Side chain by side chain: a minibinder against RuvA

The starting design was a 92-residue minibinder with three helices, the second and third lying against the C-terminal region of its target. That target was RuvA, a subunit of the Holliday junction branch migration complex, from the Patescibacteria group. All structures and binding effects here were predicted by computer, and experiments might tell a different story.

Target sequence: MIAYLKGTIIIKKEKFIVLDVKGIGYKVFLSKKALSNLPAIGDDLKIFCFLNVRENAMELYGFLDEKELEFFEILDSIRGIGPKAALEISSLGPLDNLKERILKQDENIFAGIPGIGKKKAMAIILELSGKLRDISKEKKISSTDEAEEGLINLGFPRQKAKLALSKVSKNIKETEQKIKESLKILGK

Starting binder: SEEELRRELLREFGDLNAELSRYVGELKRRGVRPEDERVVDRFFSRFIRLYRRIMEGPYLFNRRDRRFIKANLNNIAQNFVYLYAEIDKAKQ

The binder's F47, L73 and A77 gathered around the target's L154, with A77 also reaching F156, while binder V81 lay against the target's F156, L183 and L186. Along a neighbouring stretch, binder F44 rested on target K180, I48 on E176, Y84 on K180 and K184, and A85 on G187. Binder Y51 hydrogen-bonded to target N153, and binder D41, R52 and D88 formed salt bridges with target K180, E176 and K188, respectively. Each mutant was made from, and compared with, the best design so far, called the incumbent.

The first mutant combined P to D at position 58, in helix 2, with F to H at position 80, in helix 3. P58 had no lasting contact with RuvA, and F80 only grazed the target's L183. The modelled interface improved greatly, and this mutant became the incumbent. D58 and H80 touched no more than their predecessors had, but binder F44 now also reached target E176 and L183, and binder N74 hydrogen-bonded to the backbone of target L154. The helices may have seated better, although neither mutation could be credited alone.

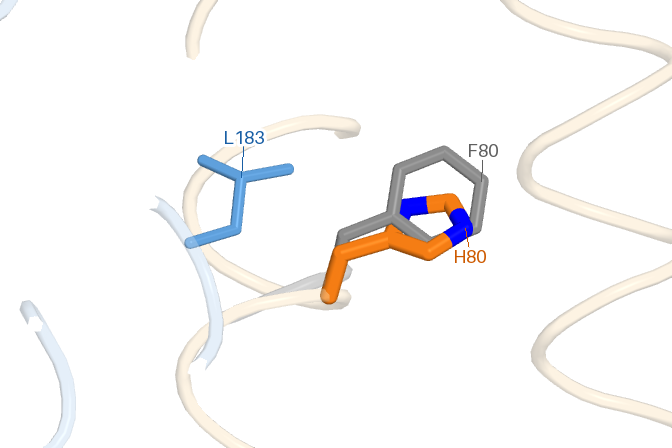
F to H at position 80 beside target L183, with the old side chain gray, the new one orange and the target blue. Dashes in these pictures mark polar contacts in a single prediction; the text follows the consensus of the predictions, so the two can differ.

Next came A to V at position 77, where the alanine sat against the target's L154 and F156. The mutation was computed to be unfavorable and was dropped. Valine met the same residues, but the binder shifted, losing the hydrogen bonds from its Y51 and N74 and the salt bridge from its R52, while its S45 gained a hydrogen bond to target E176. The extra bulk probably did not fit where the proteins approached so closely.

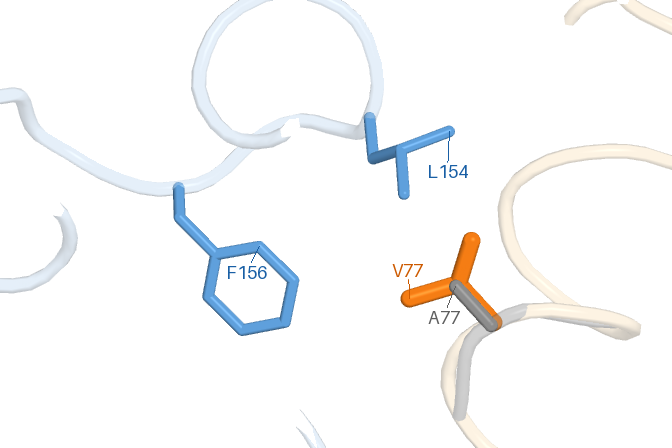
A to V at position 77 with target L154 and F156, the old binder overlaid on the new pose.

I to L at position 48 altered a helix 2 residue that leaned on the target's E176. This was predicted to diminish binding sharply, so isoleucine stayed. Leucine still touched E176, but binder F44 no longer did. Since leucine and isoleucine are isomers, the likely cause was shape: moving the branch point may have disturbed the packing beside F44.

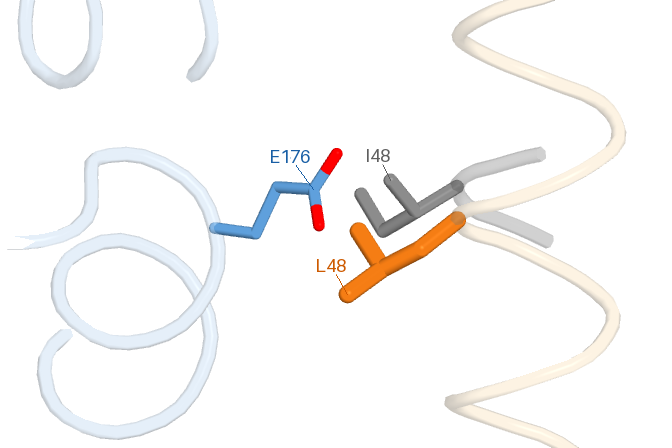
I to L at position 48 beside target E176.

E to D at position 2 shortened a helix 1 side chain that had no steady partner on RuvA. Predicted binding was essentially unchanged, and the incumbent stood. Aspartate kept the charge and likewise stayed clear of the target.

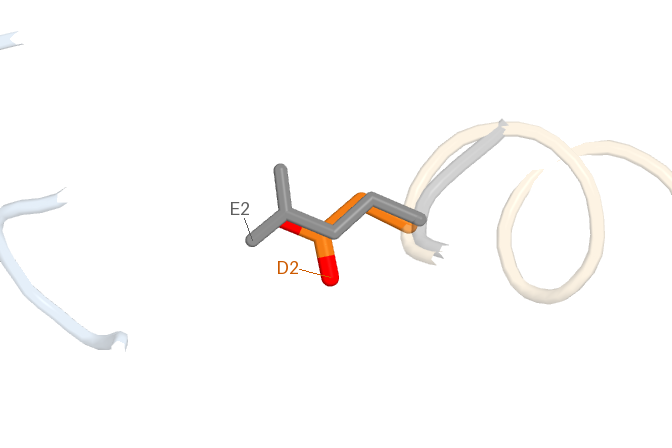
E to D at position 2, with no target residue near enough to show.

Also in helix 1 and off the interface was L to E at position 5. It was computed to be neutral and was not kept. The glutamate found no partner. Elsewhere, binder E56 came near the like-charged target E100, at no evident cost.

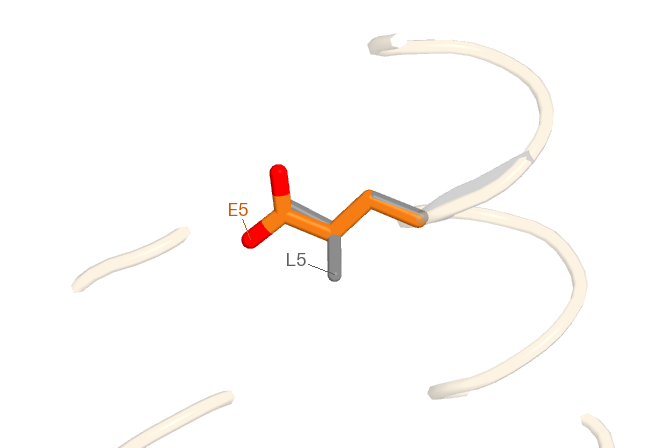
L to E at position 5, with no target residue in range.

K to Q at position 89 removed a charge near the end of helix 3, where the lysine had no regular contact with the target. The modelled interface held level, and lysine remained. Glutamine made no contact either, which probably explained the indifference.

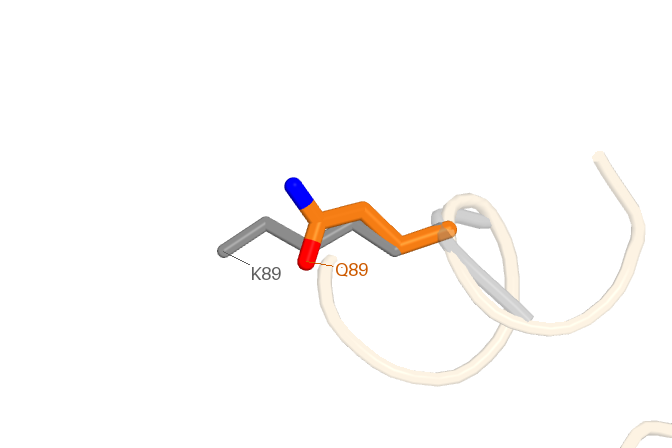
K to Q at position 89, with only the binder in view.

F to A at position 44 removed a helix 2 ring that lay across the target's E176, I179, K180 and L183. The modelled interface deteriorated badly, and the mutant was set aside. Alanine reached only K180, which lost its contacts with binder D41 and Y84. Binder D41 switched to target K184, S45 hydrogen-bonded to K180 and F47 reached L183, but these gains apparently could not replace the surface the ring had covered.

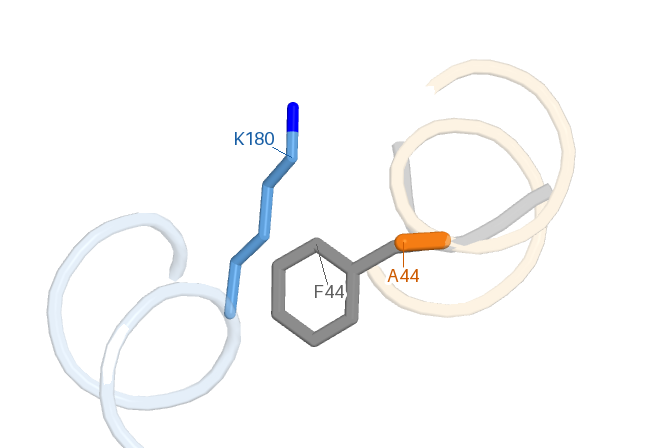
F to A at position 44 beside target K180.

A to L at position 77 returned to the alanine facing the target's L154 and F156. It was computed to be strongly unfavorable, leaving the incumbent in place. The mutant could not be placed reliably on RuvA, so its contacts were unknown. Taken with valine, it suggested a tight space where larger side chains cost progressively more.

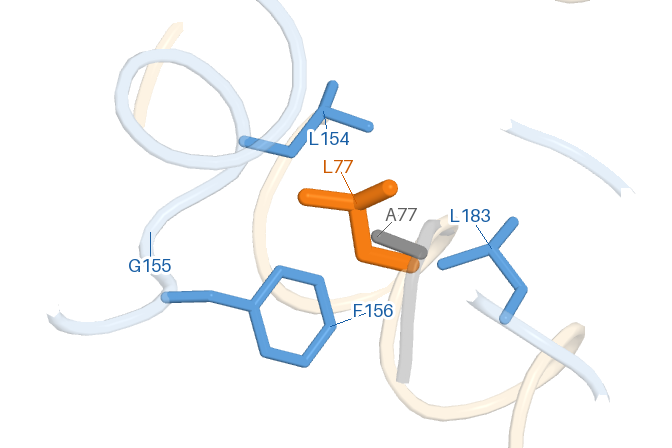
A to L at position 77, overlaid on the earlier pose with target L154, G155, F156 and L183.

F to V at position 44 put a branched aliphatic group in place of the ring spanning target E176, I179, K180 and L183. The mutation was predicted to diminish binding severely and was discarded. No trustworthy bound arrangement emerged. As with alanine, a short nonpolar side chain probably lacked the necessary reach.

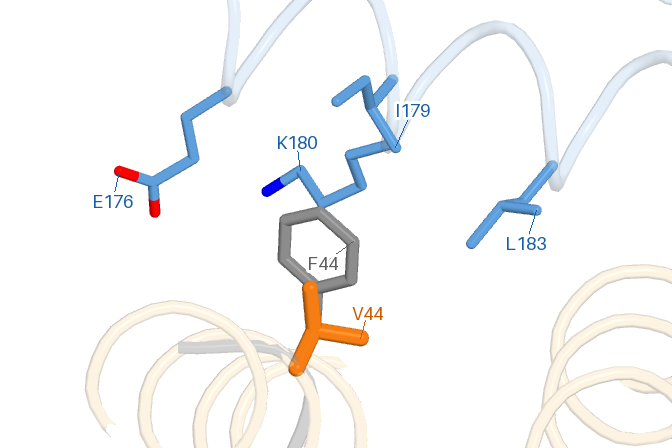
F to V at position 44, overlaid on the earlier pose with target E176, I179, K180 and L183.

F to L at position 13 changed a helix 1 residue with no persistent target contact. The modelled interface improved, and L13 joined D58 and H80 in the incumbent. Leucine did not engage RuvA either, and binder L73 lost touch with target L154, so the contacts did not explain the gain. An effect on the binder's own packing was possible.

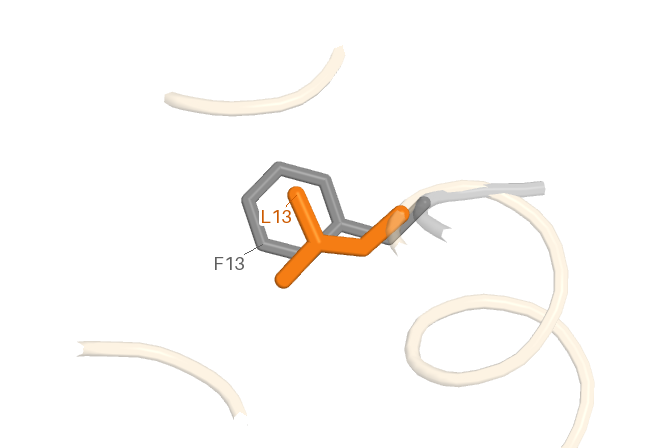
F to L at position 13, with no target residue close by.

I to Y at position 48 replaced an isoleucine that by now touched both E176 and I179 of the target. It was predicted to boost binding, and the tyrosine was carried forward. Y48 lay against the same residues, binder L73 regained target L154, and binder R52 lost its salt bridge to E176. A flat ring may have covered this patch better than either branched side chain, consistent with leucine's hint that shape mattered.

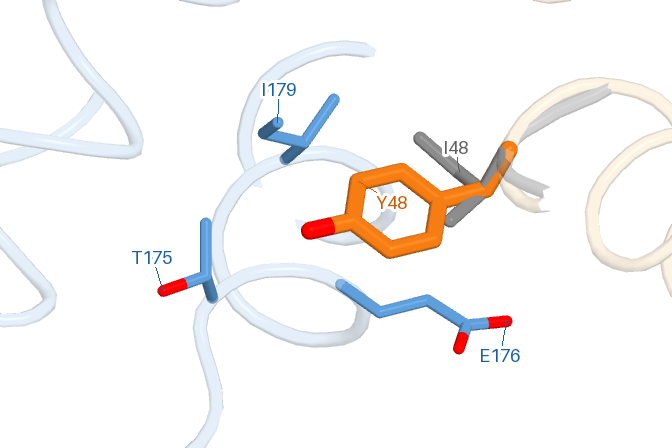
I to Y at position 48 with target T175, E176 and I179.

The next mutant paired L to E at position 5 with R to K at position 52, in helix 2. Neither old residue held on to the target in this incumbent. The pair was computed to be neutral and was not adopted. Neither replacement made contact, and position 52 no longer had a salt bridge to lose.

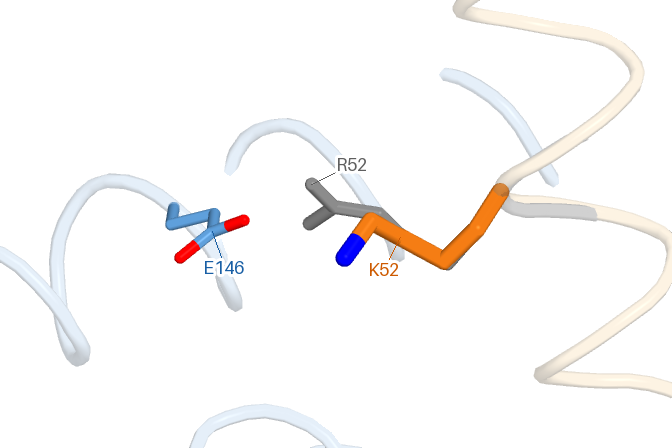
R to K at position 52 with target E146.

S to Q at position 1 came with A to L at position 85. The serine sat at the free N-terminus, while the alanine, in helix 3, rested on target G187. Predicted binding hardly moved, and the incumbent stayed. Q1 remained free, L85 still met G187, and binder D88 formed a salt bridge with target K188. Position 85 seemed to have room that position 77 lacked.

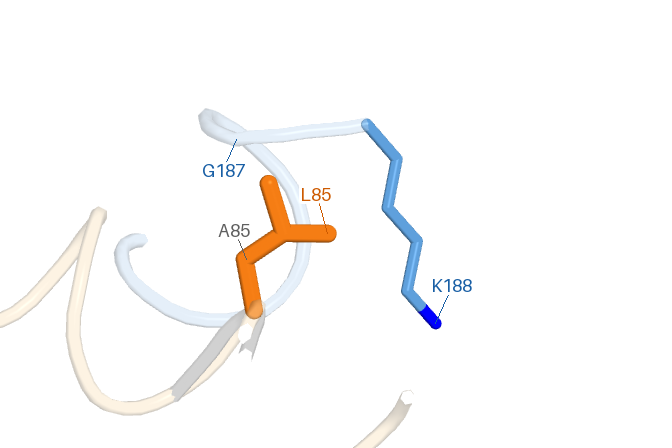
A to L at position 85 with target G187 and K188.

L to E at position 5, still away from the target, was then tried alone in the current incumbent. The modelled interface was much the same, and leucine was retained. Glutamate again touched nothing on RuvA.

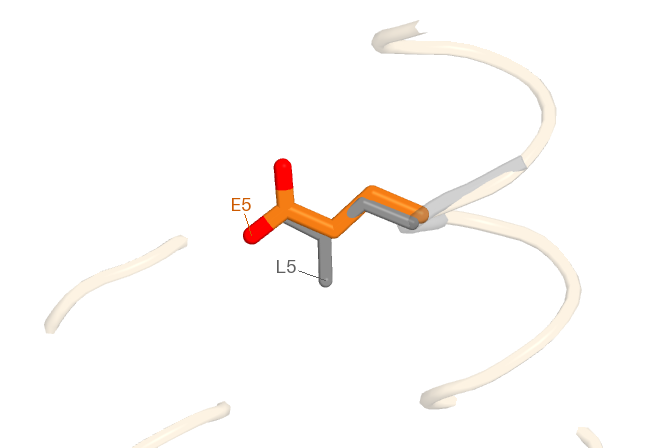
L to E at position 5 in the later design, with no target residue nearby.

Q to E at position 78 added a charge to a helix 3 residue lying against the target's F156. This made little difference to predicted binding and was left behind. Glutamate kept the contact, probably through the short carbon chain it shares with glutamine.

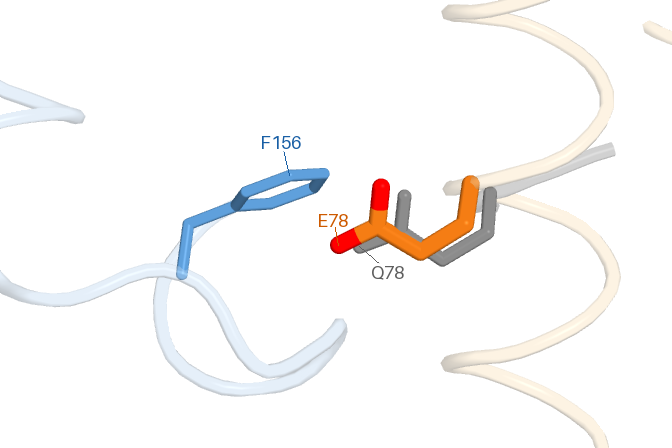
Q to E at position 78 beside target F156.

G to A at position 57 added a methyl group in helix 2, where glycine had no stable target contact. The computed effect was negligible, so glycine stayed. Alanine gained no contact, and its usual advantage in helices brought no visible benefit.

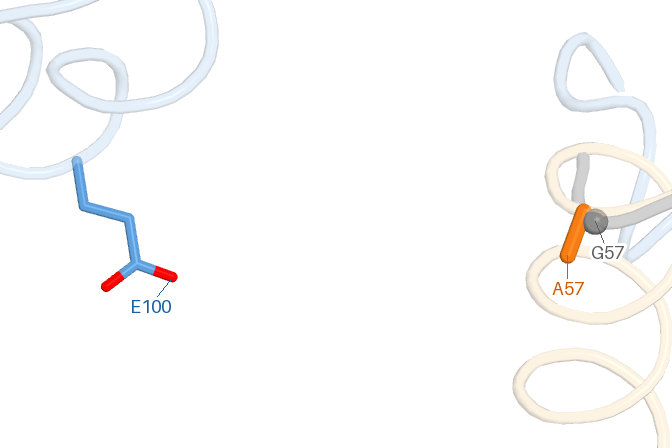
G to A at position 57 with target E100.

Next door, E to K at position 56 reversed the charge of another residue without a regular partner. The modelled interface neither improved nor deteriorated appreciably, and the incumbent held. Lysine formed no lasting salt bridge with target E100, suggesting that any attraction was too distant or exposed to matter.

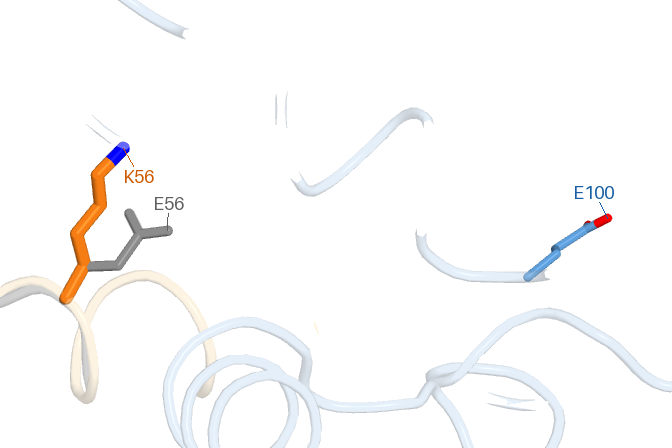
E to K at position 56 with target E100.

S to H at position 45 was combined with N to H at position 74. The serine, in helix 2, brushed target E176, and the asparagine, in helix 3, hydrogen-bonded to the backbone of target L154. Together they were computed to be neutral and were not kept. H45 hydrogen-bonded to E176, while H74 preserved the backbone bond and also touched target G155. The added contacts may only have repaid the cost of displacing water.

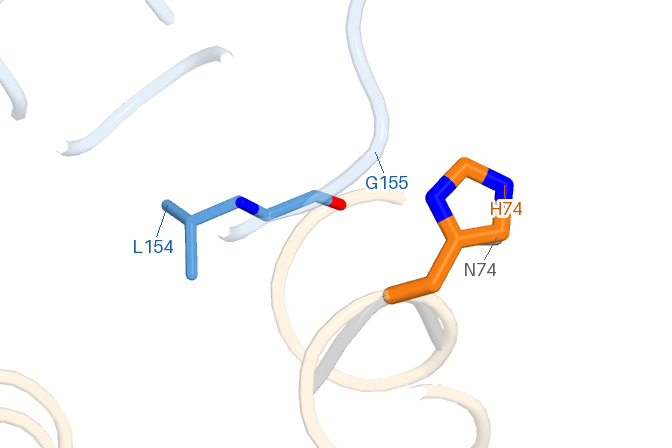
N to H at position 74 with target L154 and G155.

The best design overall carried F to L at position 13, I to Y at position 48, P to D at position 58 and F to H at position 80. Its modelled interface was greatly improved over the start and was predicted with confidence.

Final binder: SEEELRRELLRELGDLNAELSRYVGELKRRGVRPEDERVVDRFFSRFYRLYRRIMEGDYLFNRRDRRFIKANLNNIAQNHVYLYAEIDKAKQ

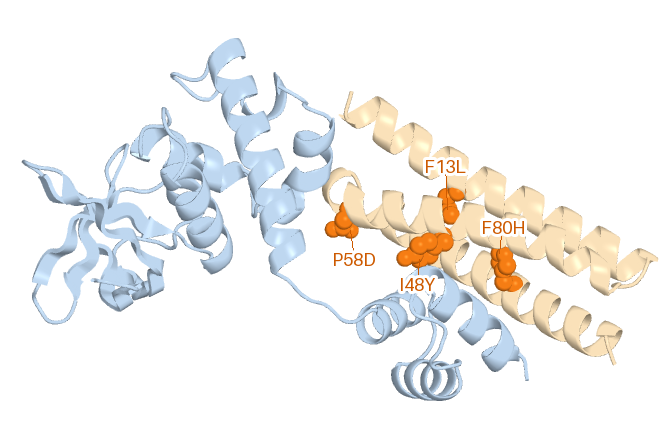
The whole final complex, with the target pale blue, the binder pale orange and side chains that differ from the start as orange spheres.

Against this target, the predictions favored close nonpolar packing from helices 2 and 3. Binder position 44 did best with a broad phenylalanine ring across target E176, I179, K180 and L183, and position 48 with tyrosine over E176 and I179. Position 77 called for a small alanine against target L154 and F156. Binder F47, L73, V81 and Y84 completed the packing, bordered by Y51's hydrogen bond to target N153 and salt bridges from binder E37 and D41 to target K184 and K180, though none of these was varied. Position 74 accepted either asparagine or histidine as a partner for the target backbone, and positions 78 and 85 tolerated the substitutions tried.

The predictions also favored the binder's L13 and its D58 and H80 pair, despite little or no direct contact, whereas changing peripheral charges or adding polar contacts often achieved nothing. What they disfavored was shrinking the ring at 44, enlarging the alanine at 77 or placing leucine at 48.